# Mutating a nanobody against a Lysobacter DUF4440 protein

The target was a DUF4440 domain-containing protein from Lysobacter.

Target sequence: MDTVALQAHLLELEQRLLQPATRASVAALDGLVADDFVEIASSGRAFGKDEVLTRLPREAGLFQYRIEDFSLRLLGAGLALATYRATIVDADAARPARHSLRSSLWRHEDAGWRMVFHQGTPIAADRD

Starting nanobody, numbered sequentially along the chain: EVQLQASGGGLVQAGGSLRLSCAASGRTSSIKITAWFRQAPGKEREFVTAIVLLTGRTSYTDSVKGRFTISRDNAKNTVYLEMNSLKPEDTAVYYCATSRAIWVNLPLPESYLDYWGQGTQVTVSS

Co-folded model of the target and the binder:
Amino acid sequence: MDTVALQAHLLELEQRLLQPATRASVAALDGLVADDFVEIASSGRAFGKDEVLTRLPREAGLFQYRIEDFSLRLLGAGLALATYRATIVDADAARPARHSLRSSLWRHEDAGWRMVFHQGTPIAADRD
Amino acid sequence: EVQLQASGGGLVQAGGSLRLSCAASGRTSSIKITAWFRQAPGKEREFVTAIVLLTGRTSYTDSVKGRFTISRDNAKNTVYLEMNSLKPEDTAVYYCATSRAIWVNLPLPESYLDYWGQGTQVTVSS
């Protein structure tokens, strides 16, 4: 798979993880997140796959999620780093949009690509 | 910077089919999503469908699933909407619109689109 095809594929998986239907399904999350997964959240908290499988299906509320400047670097056979800018907008427009820079590490496993690491770094709000 | 031309509308009997086209010109490499919206007489403009140009990922509003298909030809900078099994309630002006960003969840609010085409009329007679 060439680099452009891999970028399209991993971007689709990033989008899939953000879908409400995916986030409500333990089986879908299990297939997309590696067993040794670690996230360092923008709040400063770190957590693994067990919390993803427990917490995400129980979350309420819908957000709009905007991805910009998605970039992929192949770091070795079956190992890719994605970086991008994200904007999260609550359905309740009373809160300001939240902006962050994101990184995800993806590893190719027997059943397909799984996310092994994700980190969000908050940044100041951008104005149009 | 981006110009969009929607075409392919017309008059068709219920159960019929139409194919709409959205041709983009200008700085087309900046386009990440193309979406179709529609506005029926006396109603607010509503989201119909979208496609992420890089990945081919598609999304549809519930009322058109199984009947409408969005597709892309990146070489021609054109997005298509194949509409089958048309119903009188599909009568509307159809607009294509594009975004420089990838928006993940539906429905996609109008304010998230950067460039809009002129509409093309679709009329479905009973």
């Amino acid at each position: 798979m060439d680099t452009v095809a891999l970028q399209a594929h991993l971007l689709e998986l990033e989008q899939r993880l953000l879908q409400p239907a995916t986030r409500a399904s333990v089986a879908a999350l299990d297939g997309l997140v590696a067993d040794d997964f670690v996230e360092i959240a923008s709040s400063g908290r770190a957590f693994g796959k067990d919390e993803v499988l427990t917490r995400l299906p129980r979350e309420a509320g819908l957000f709009q999620y905007r991805i910009e400047d998605f970039s992929l670097r192949l770091l070795g056979a079956g190992l890719a780093l994605a970086t991008y800018r994200a904007t999260i907008v609550d359905a309740d427009a009373a809160r300001p949009a939240r902006h962050s820079l994101r990184s995800s590490l993806w590893r190719h496993e027997d059943a397909g690509w799984r996310m092994v690491f994700h980190q969000g770094t908050p940044i100041a709000a951008d104005r149009d | 910077e981006v110009q969009l031309q929607a075409s392919g509308g017309g008059l068709v009997q219920a159960g019929g089919s139409l194919r709409l086209s959205c041709a983009a010109s200008g700085r087309t490499s900046s386009i990440k999503i193309t979406a179709w919206f529609r506005q029926a007489p006396g109603k607010e403009r509503e989201f119909v469908t979208a496609i992420v140009l890089l990945t081919g990922r598609t999304s549809y509003t519930d009322s058109v699933k199984g009947r409408f298909t969005i597709s892309r030809d990146n070489a021609k900078n054109t997005v298509y909407l194949e509409m089958n099994s048309l119903k009188p309630e599909d009568t509307a002006v159809y607009y294509c619109a594009t975004s420089r960003a990838i928006w993940v969840n539906l429905p996609l609010p109008e304010s998230y689109l950067d460039y809009w085409g002129q509409g093309t009329q679709v009329t479905v007679s009973s």

All structures and changes in binding described here were predicted by computation, and none was confirmed by measurement.

## V104Y

The first variant replaced Val104, in the binder's CDR3, with tyrosine. The starting design had no reliably modelled binding position, so the valine had no known partners. Relative to that design, V104Y was predicted to disfavor complex formation. The variant could not be placed reliably either, leaving no contacts to explain the result. The starting design remained the template.

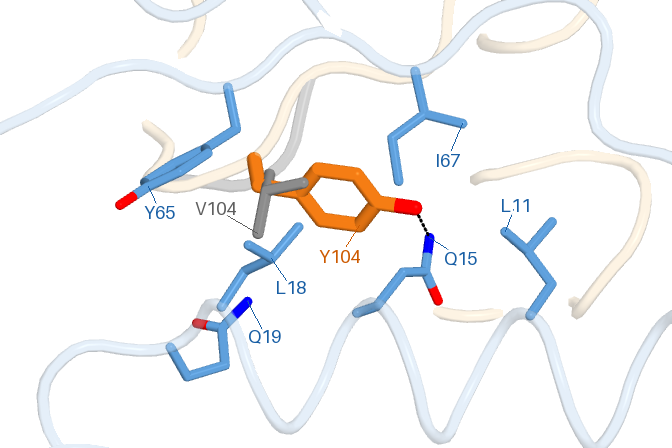
V104Y is shown near target Gln15, Leu18, Tyr65 and Ile67, with the old side chain in gray, the new one in orange and target residues in blue. The close-ups each come from a single predicted structure, whose polar contacts are dashed; a bond that most other predictions lack is treated as absent in the text.

## T55S

T55S removed a methyl group from Thr55 in CDR2, another residue with no assignable contacts. In the prediction, this mutant looked like an improvement, and the complex took on a well-defined arrangement. Ser55 lay against Leu11 and Glu12 of a target helix and hydrogen-bonded to Gln15. Serine keeps threonine's hydroxyl in a smaller volume, which may have let the loop approach the helix closely. The variant became the template.

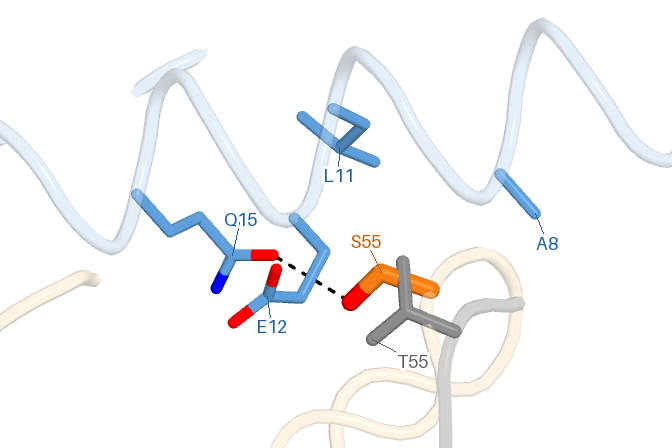
T55S is shown beside target Ala8, Leu11, Glu12 and Gln15.

## R57N

Arg57 in CDR2 rested on target Glu12, Gln15 and Gln19. It formed a salt bridge with Glu12 but also sat near the like charge of target Arg16. Taken on its own, the mutation to asparagine appeared to disfavor binding in the model. Asn57 reached only Gln15. New contacts elsewhere, including binder Leu54 with target Ala8, probably did not make up for the lost salt bridge and the smaller area covered. The template kept its arginine.

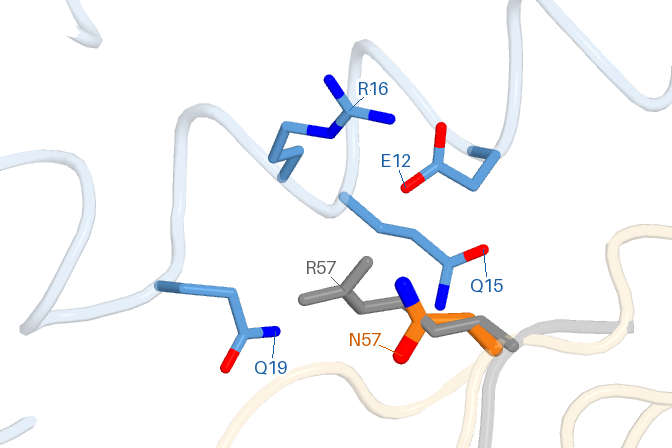
R57N is shown with target Glu12, Gln15, Arg16 and Gln19.

## R57W

The same arginine, with its salt bridge to Glu12 and its uneasy proximity to Arg16, was next changed to tryptophan. With R57W in the binder, predicted affinity rose. Trp57 spread across target Glu12, Gln15, Arg16 and Gln19, while binder Asn105 exchanged a hydrogen bond to Gln64 for one to the backbone of Tyr65.

The salt bridge was therefore dispensable. Long polar side chains have nonpolar stems on which an indole ring can lie, and a neutral ring does not repel Arg16. Since asparagine was also neutral, broad coverage seemed to matter as well as charge. R57W was carried forward.

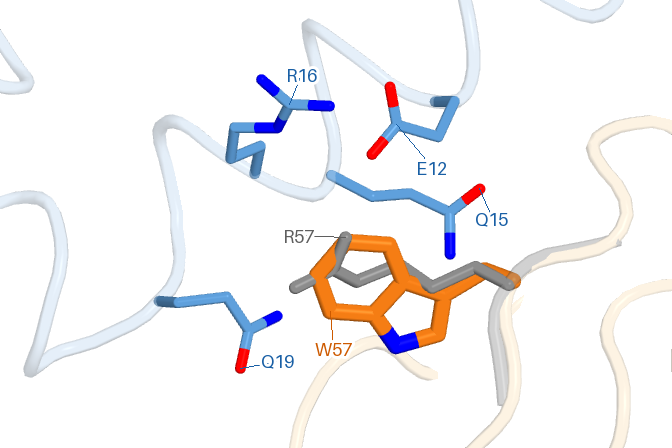
R57W is shown with target Glu12, Gln15, Arg16 and Gln19.

## W103T

Trp103 in CDR3, which lay on Gln64 and Arg66 of a target strand, was mutated to threonine. Against the template, the variant lost heavily on predicted affinity, and the model no longer settled on a binding arrangement. Alternate side chains of a strand point the same way, so Gln64 and Arg66 offered a shared platform for a large ring. Threonine was presumably too small to span it. Trp103 was retained.

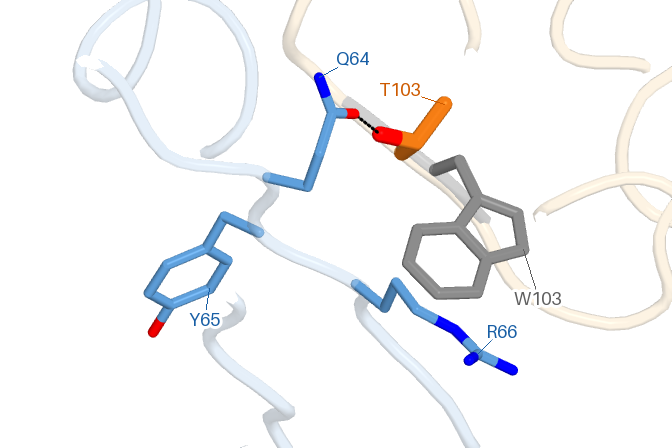
W103T is shown beside target Gln64, Tyr65 and Arg66.

## V104G

In the template, Val104 touched Gln15 and Leu18 on the target's helix and Tyr65 and Ile67 on its strand. Its backbone hydrogen-bonded to Gln19 and to the backbone of Tyr65. Introduced into this binder, V104G was a major setback for predicted binding.

Gly104 kept both hydrogen bonds but none of the packing, and a new contact between binder Trp103 and target Tyr65 did not compensate. The likely costs were an unfilled space and a more flexible loop. Together with the earlier tyrosine result, this suggested a site suited to a compact hydrophobic side chain. The valine stayed.

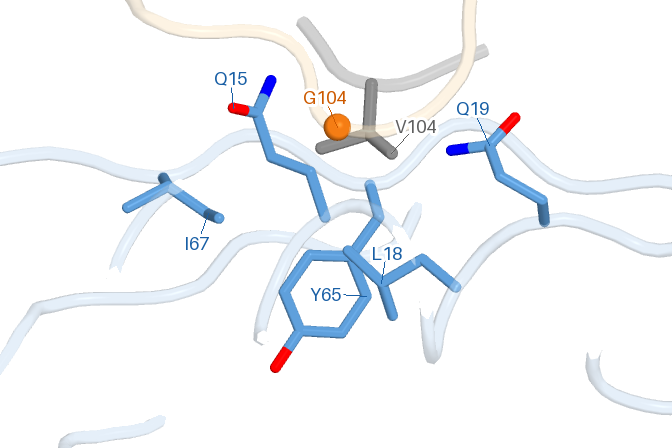
V104G is shown among target Gln15, Leu18, Gln19, Tyr65 and Ile67.

## S55L

S55L put leucine in place of the CDR2 serine that touched target Leu11 and Glu12 and hydrogen-bonded to Gln15. Relative to the template, the mutation was computed to disfavor complex formation strongly. No dependable binding geometry remained. Leucine lacks the hydroxyl and probably needed more room than the helix allowed, so the template was unchanged.

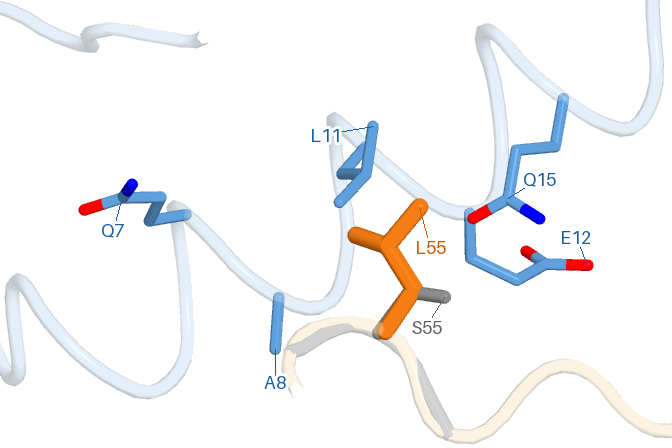
S55L is shown with the variant laid onto the earlier design's pose, near target Ala8, Leu11, Glu12 and Gln15.

## W57E

Trp57, covering target Glu12, Gln15, Arg16 and Gln19, was replaced by glutamate. This mutant looked like a long step backward in the prediction, and its position on the target became uncertain. Glutamate might in principle have paired with Arg16, but it gave up the broad ring and would have brought negative charge near Glu12. Either could have contributed, and the tryptophan was kept.

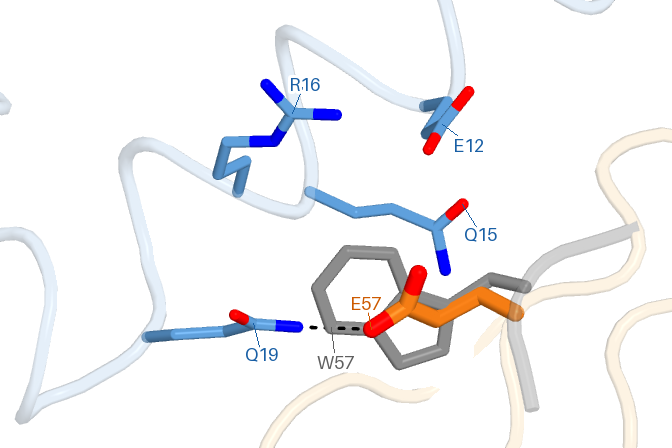
W57E is shown with target Glu12, Gln15, Arg16 and Gln19.

## I33E

Ile33 in CDR1 had no persistent contact with the target. Taken on its own, its mutation to glutamate appeared to favor binding in the model. Glu33 made no persistent contact either, but the interface adjusted elsewhere. Binder Leu54 gained a contact with target Ala8, and Asn105 gained a hydrogen bond to the backbone of Phe63. Meanwhile Ile102 lost its packing on target Ile67, and Val104 lost its packing on Tyr65 and its hydrogen bond to Gln19.

These mixed changes did not explain the gain, which may have been an indirect effect on the loops. The variant became the template.

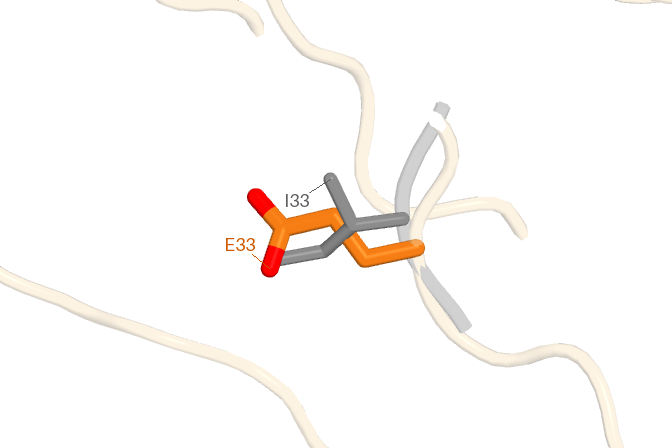
I33E is shown alone, with no target residue close enough to be drawn.

## N105L

Asn105 in CDR3, then hydrogen-bonded to the backbones of target Leu18 and Phe63, was changed to leucine. With N105L in the binder, the computed affinity rose. Leu105 nestled against target Gln19, Leu62 and Gln64, and its backbone hydrogen-bonded to Gln64. Nearby, Ile102 regained its contact with target Ile67, and Val104 both touched Gln15 and recovered its hydrogen bond to Gln19.

A polar group must shed water to bond at an interface, so the asparagine's hydrogen bonds may have been worth little on balance. Leucine buried nonpolar surface instead and seemed to seat the neighboring residues better. N105L was carried forward.

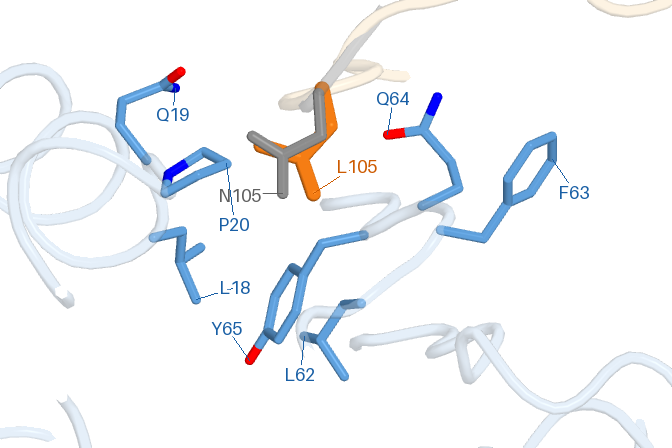
N105L is shown with target residues including Leu18, Gln19, Leu62, Phe63 and Gln64.

## V52L

Val52 in CDR2 only grazed target Leu11 and Gln15, and V52L lengthened it by one carbon. Against the template, this variant lost by a wide margin on predicted affinity. Leu52 did rest on Gln15, but binder Leu54 lost contact with Gln7 and Leu11, and Ser55 also parted from Leu11. The larger side chain may have propped CDR2 away from the helix, so a light contact had not necessarily meant spare room. Val52 was retained.

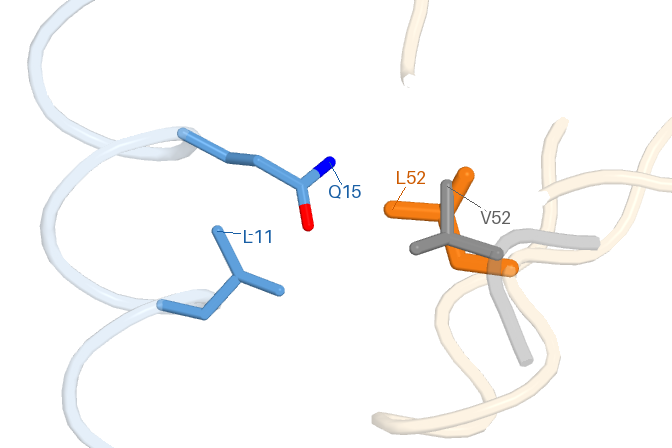
V52L is shown beside target Leu11 and Gln15.

## L54D

Leu54 in CDR2 sat on Gln7, Ala8 and Leu11 of the target helix. Introduced in its place, aspartate was a severe setback for predicted binding. Asp54 held no lasting contact, and the binder shifted on the target. The effect reached CDR3, where Ile102 left target Ile67 and both Trp103 and Val104 lost interactions with Gln64. A carboxylate is costly to bury against a largely nonpolar patch, and the leucine had probably helped to position the whole binder. It stayed in the template.

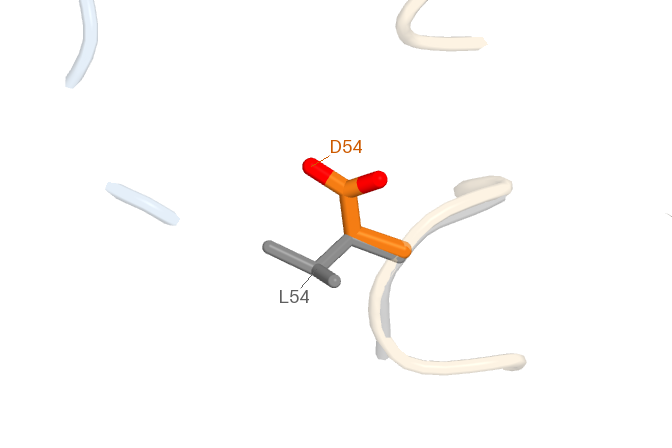
L54D is shown with the old binder laid onto the new pose and no target residue close enough to be drawn.

## L105H

L105H replaced the CDR3 leucine that packed against target Gln19, Leu62 and Gln64 and bonded to Gln64 through its backbone. Relative to the template, the mutation seemed to disfavor the modelled complex. His105 touched Pro20 and Phe63 and, like the earlier asparagine, hydrogen-bonded to the backbones of Leu18 and Phe63. The contacts that Ile102 and Val104 had gained with N105L disappeared again. Both polar residues thus appeared to draw the loop into a less favorable arrangement, and the leucine was kept.

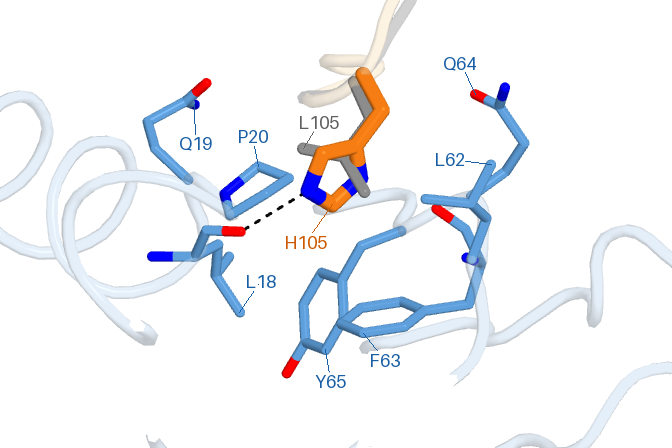
L105H is shown with target residues including Leu18, Gln19, Pro20, Leu62, Phe63 and Gln64.

## P107T

Pro107 in CDR3 lay against target Phe63, and its backbone hydrogen-bonded to Gln64. As modelled, the threonine mutant looked like a large step backward. Thr107 had no stable contact with the target. Binder Ile102 also lost Ile67, and Val104 lost its backbone hydrogen bonds to Gln19 and Gln64. Proline restricts the backbone and stacks well on aromatic rings, so it may have served as both a contact and a brace for the loop. The mutation was not adopted.

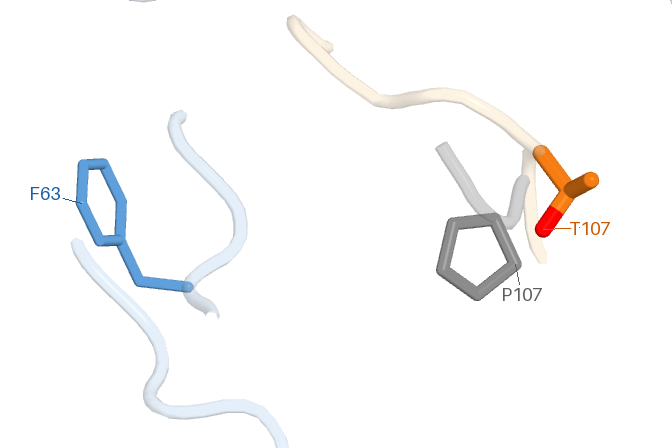
P107T is shown beside target Phe63.

## P107M

Methionine was then tried in place of the same proline, with its contacts to target Phe63 and Gln64. Taken on its own, P107M was predicted to disfavor binding sharply. Met107 did not stay on the target, and Ile102 and Val104 lost the same interactions as with threonine. That a polar and a hydrophobic replacement behaved alike pointed to proline's shape and rigidity as the important properties. The template kept Pro107.

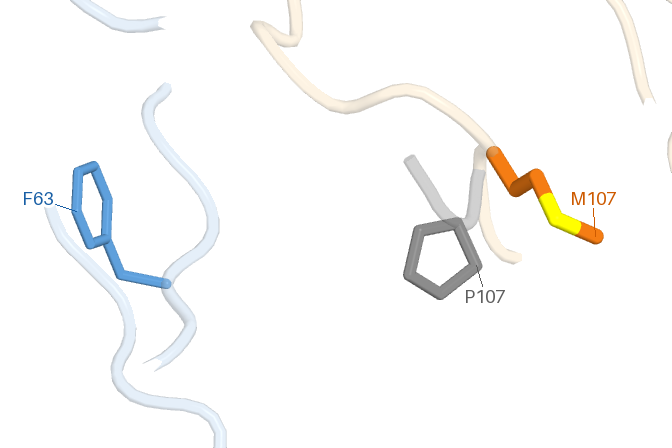
P107M is shown beside target Phe63.

## I102Y

Ile102 in CDR3 touched target Leu11 and Ile67 and shared a backbone-to-backbone hydrogen bond with Ile67. When I102Y was put into the binder, predicted affinity fell steeply. Tyr102 preserved all these interactions, and binder Trp103 and Leu105 even gained contacts with target Gln15 and Pro20, respectively. In CDR2, however, Leu54 lost Leu11, and Ser55 lost both Leu11 and Glu12. The two loops shared target Leu11, and the bulky ring may have crowded CDR2 off it. Ile102 was retained.

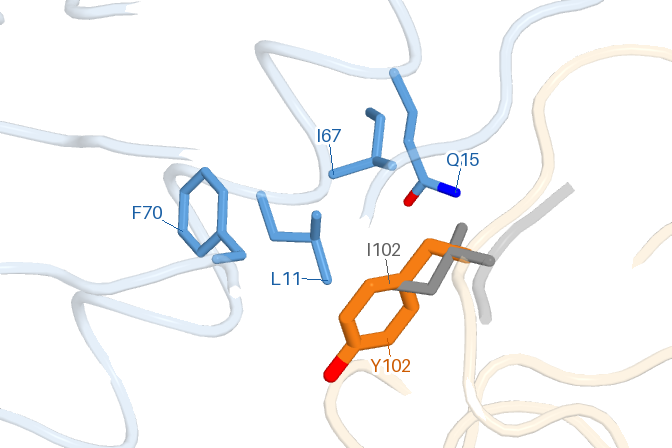
I102Y is shown with target Leu11, Gln15, Ile67 and Phe70.

## S55M

Ser55, still against target Leu11 and Glu12 and hydrogen-bonded to Gln15, was mutated to methionine. Against the template, the variant lost badly on computed affinity and could not be placed with confidence. Even a flexible, unbranched side chain apparently did not fit. Threonine, leucine and methionine had each left the complex poorly defined, which suggested a tight size limit at this position. The serine stayed.

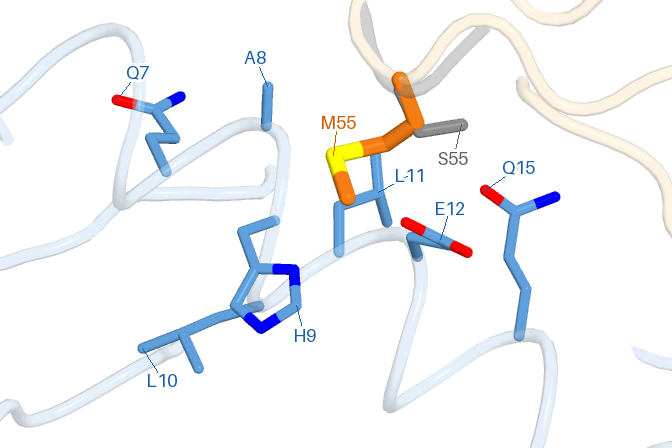
S55M is shown with the variant laid onto the earlier design's pose, near target residues including Ala8, Leu11, Glu12 and Gln15.

## The resulting design

The best design carried I33E, T55S, R57W and N105L. It was predicted to bind far better than the starting nanobody, through a confidently modelled interface.

Final sequence: EVQLQASGGGLVQAGGSLRLSCAASGRTSSIKETAWFRQAPGKEREFVTAIVLLSGWTSYTDSVKGRFTISRDNAKNTVYLEMNSLKPEDTAVYYCATSRAIWVLLPLPESYLDYWGQGTQVTVSS

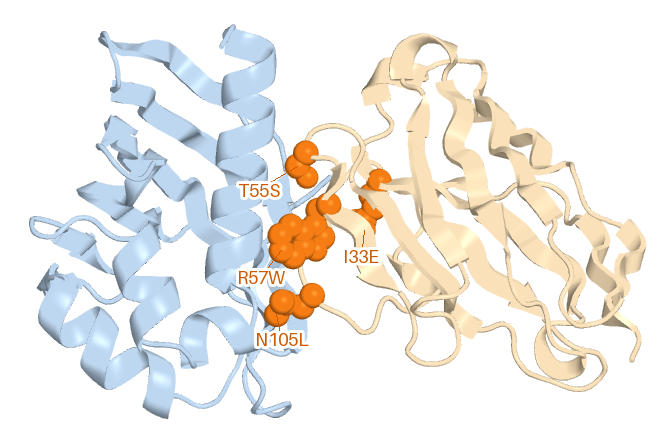
The whole final complex is shown with the target in pale blue, the binder in pale orange and the side chains that differ from the start as orange spheres.

## What the target wanted from a binder

The predictions favored a binder that held a helix and a neighboring strand of the target together. On the helix, they favored CDR2 with hydrophobic Leu54 on target Gln7, Ala8 and Leu11, small Ser55 bonded to Gln15, and broad, neutral Trp57 over Glu12, Gln15, Arg16 and Gln19.

Along the strand, they favored CDR3 with backbone hydrogen bonds to target Tyr65 and Ile67, and with compact aliphatic side chains, Ile102 and Val104, bridging to the helix. Trp103 supplied a large ring over target Gln64 and Arg66, Leu105 a nonpolar contact beside Leu62, and Pro107 a rigid one on Phe63. Binder Ala101 and Tyr112 also touched the strand but were not varied, while Glu33 was favored without any steady contact.

The models argued against extra bulk at binder positions 52, 55, 102 and 104, acidic residues at 54 and 57, and polar residues at 105. They also disfavored shrinking the side chains at 57, 103 and 104 or replacing the proline at 107. Overall, they favored close-fitting side chains that let both loops rest on the target at once.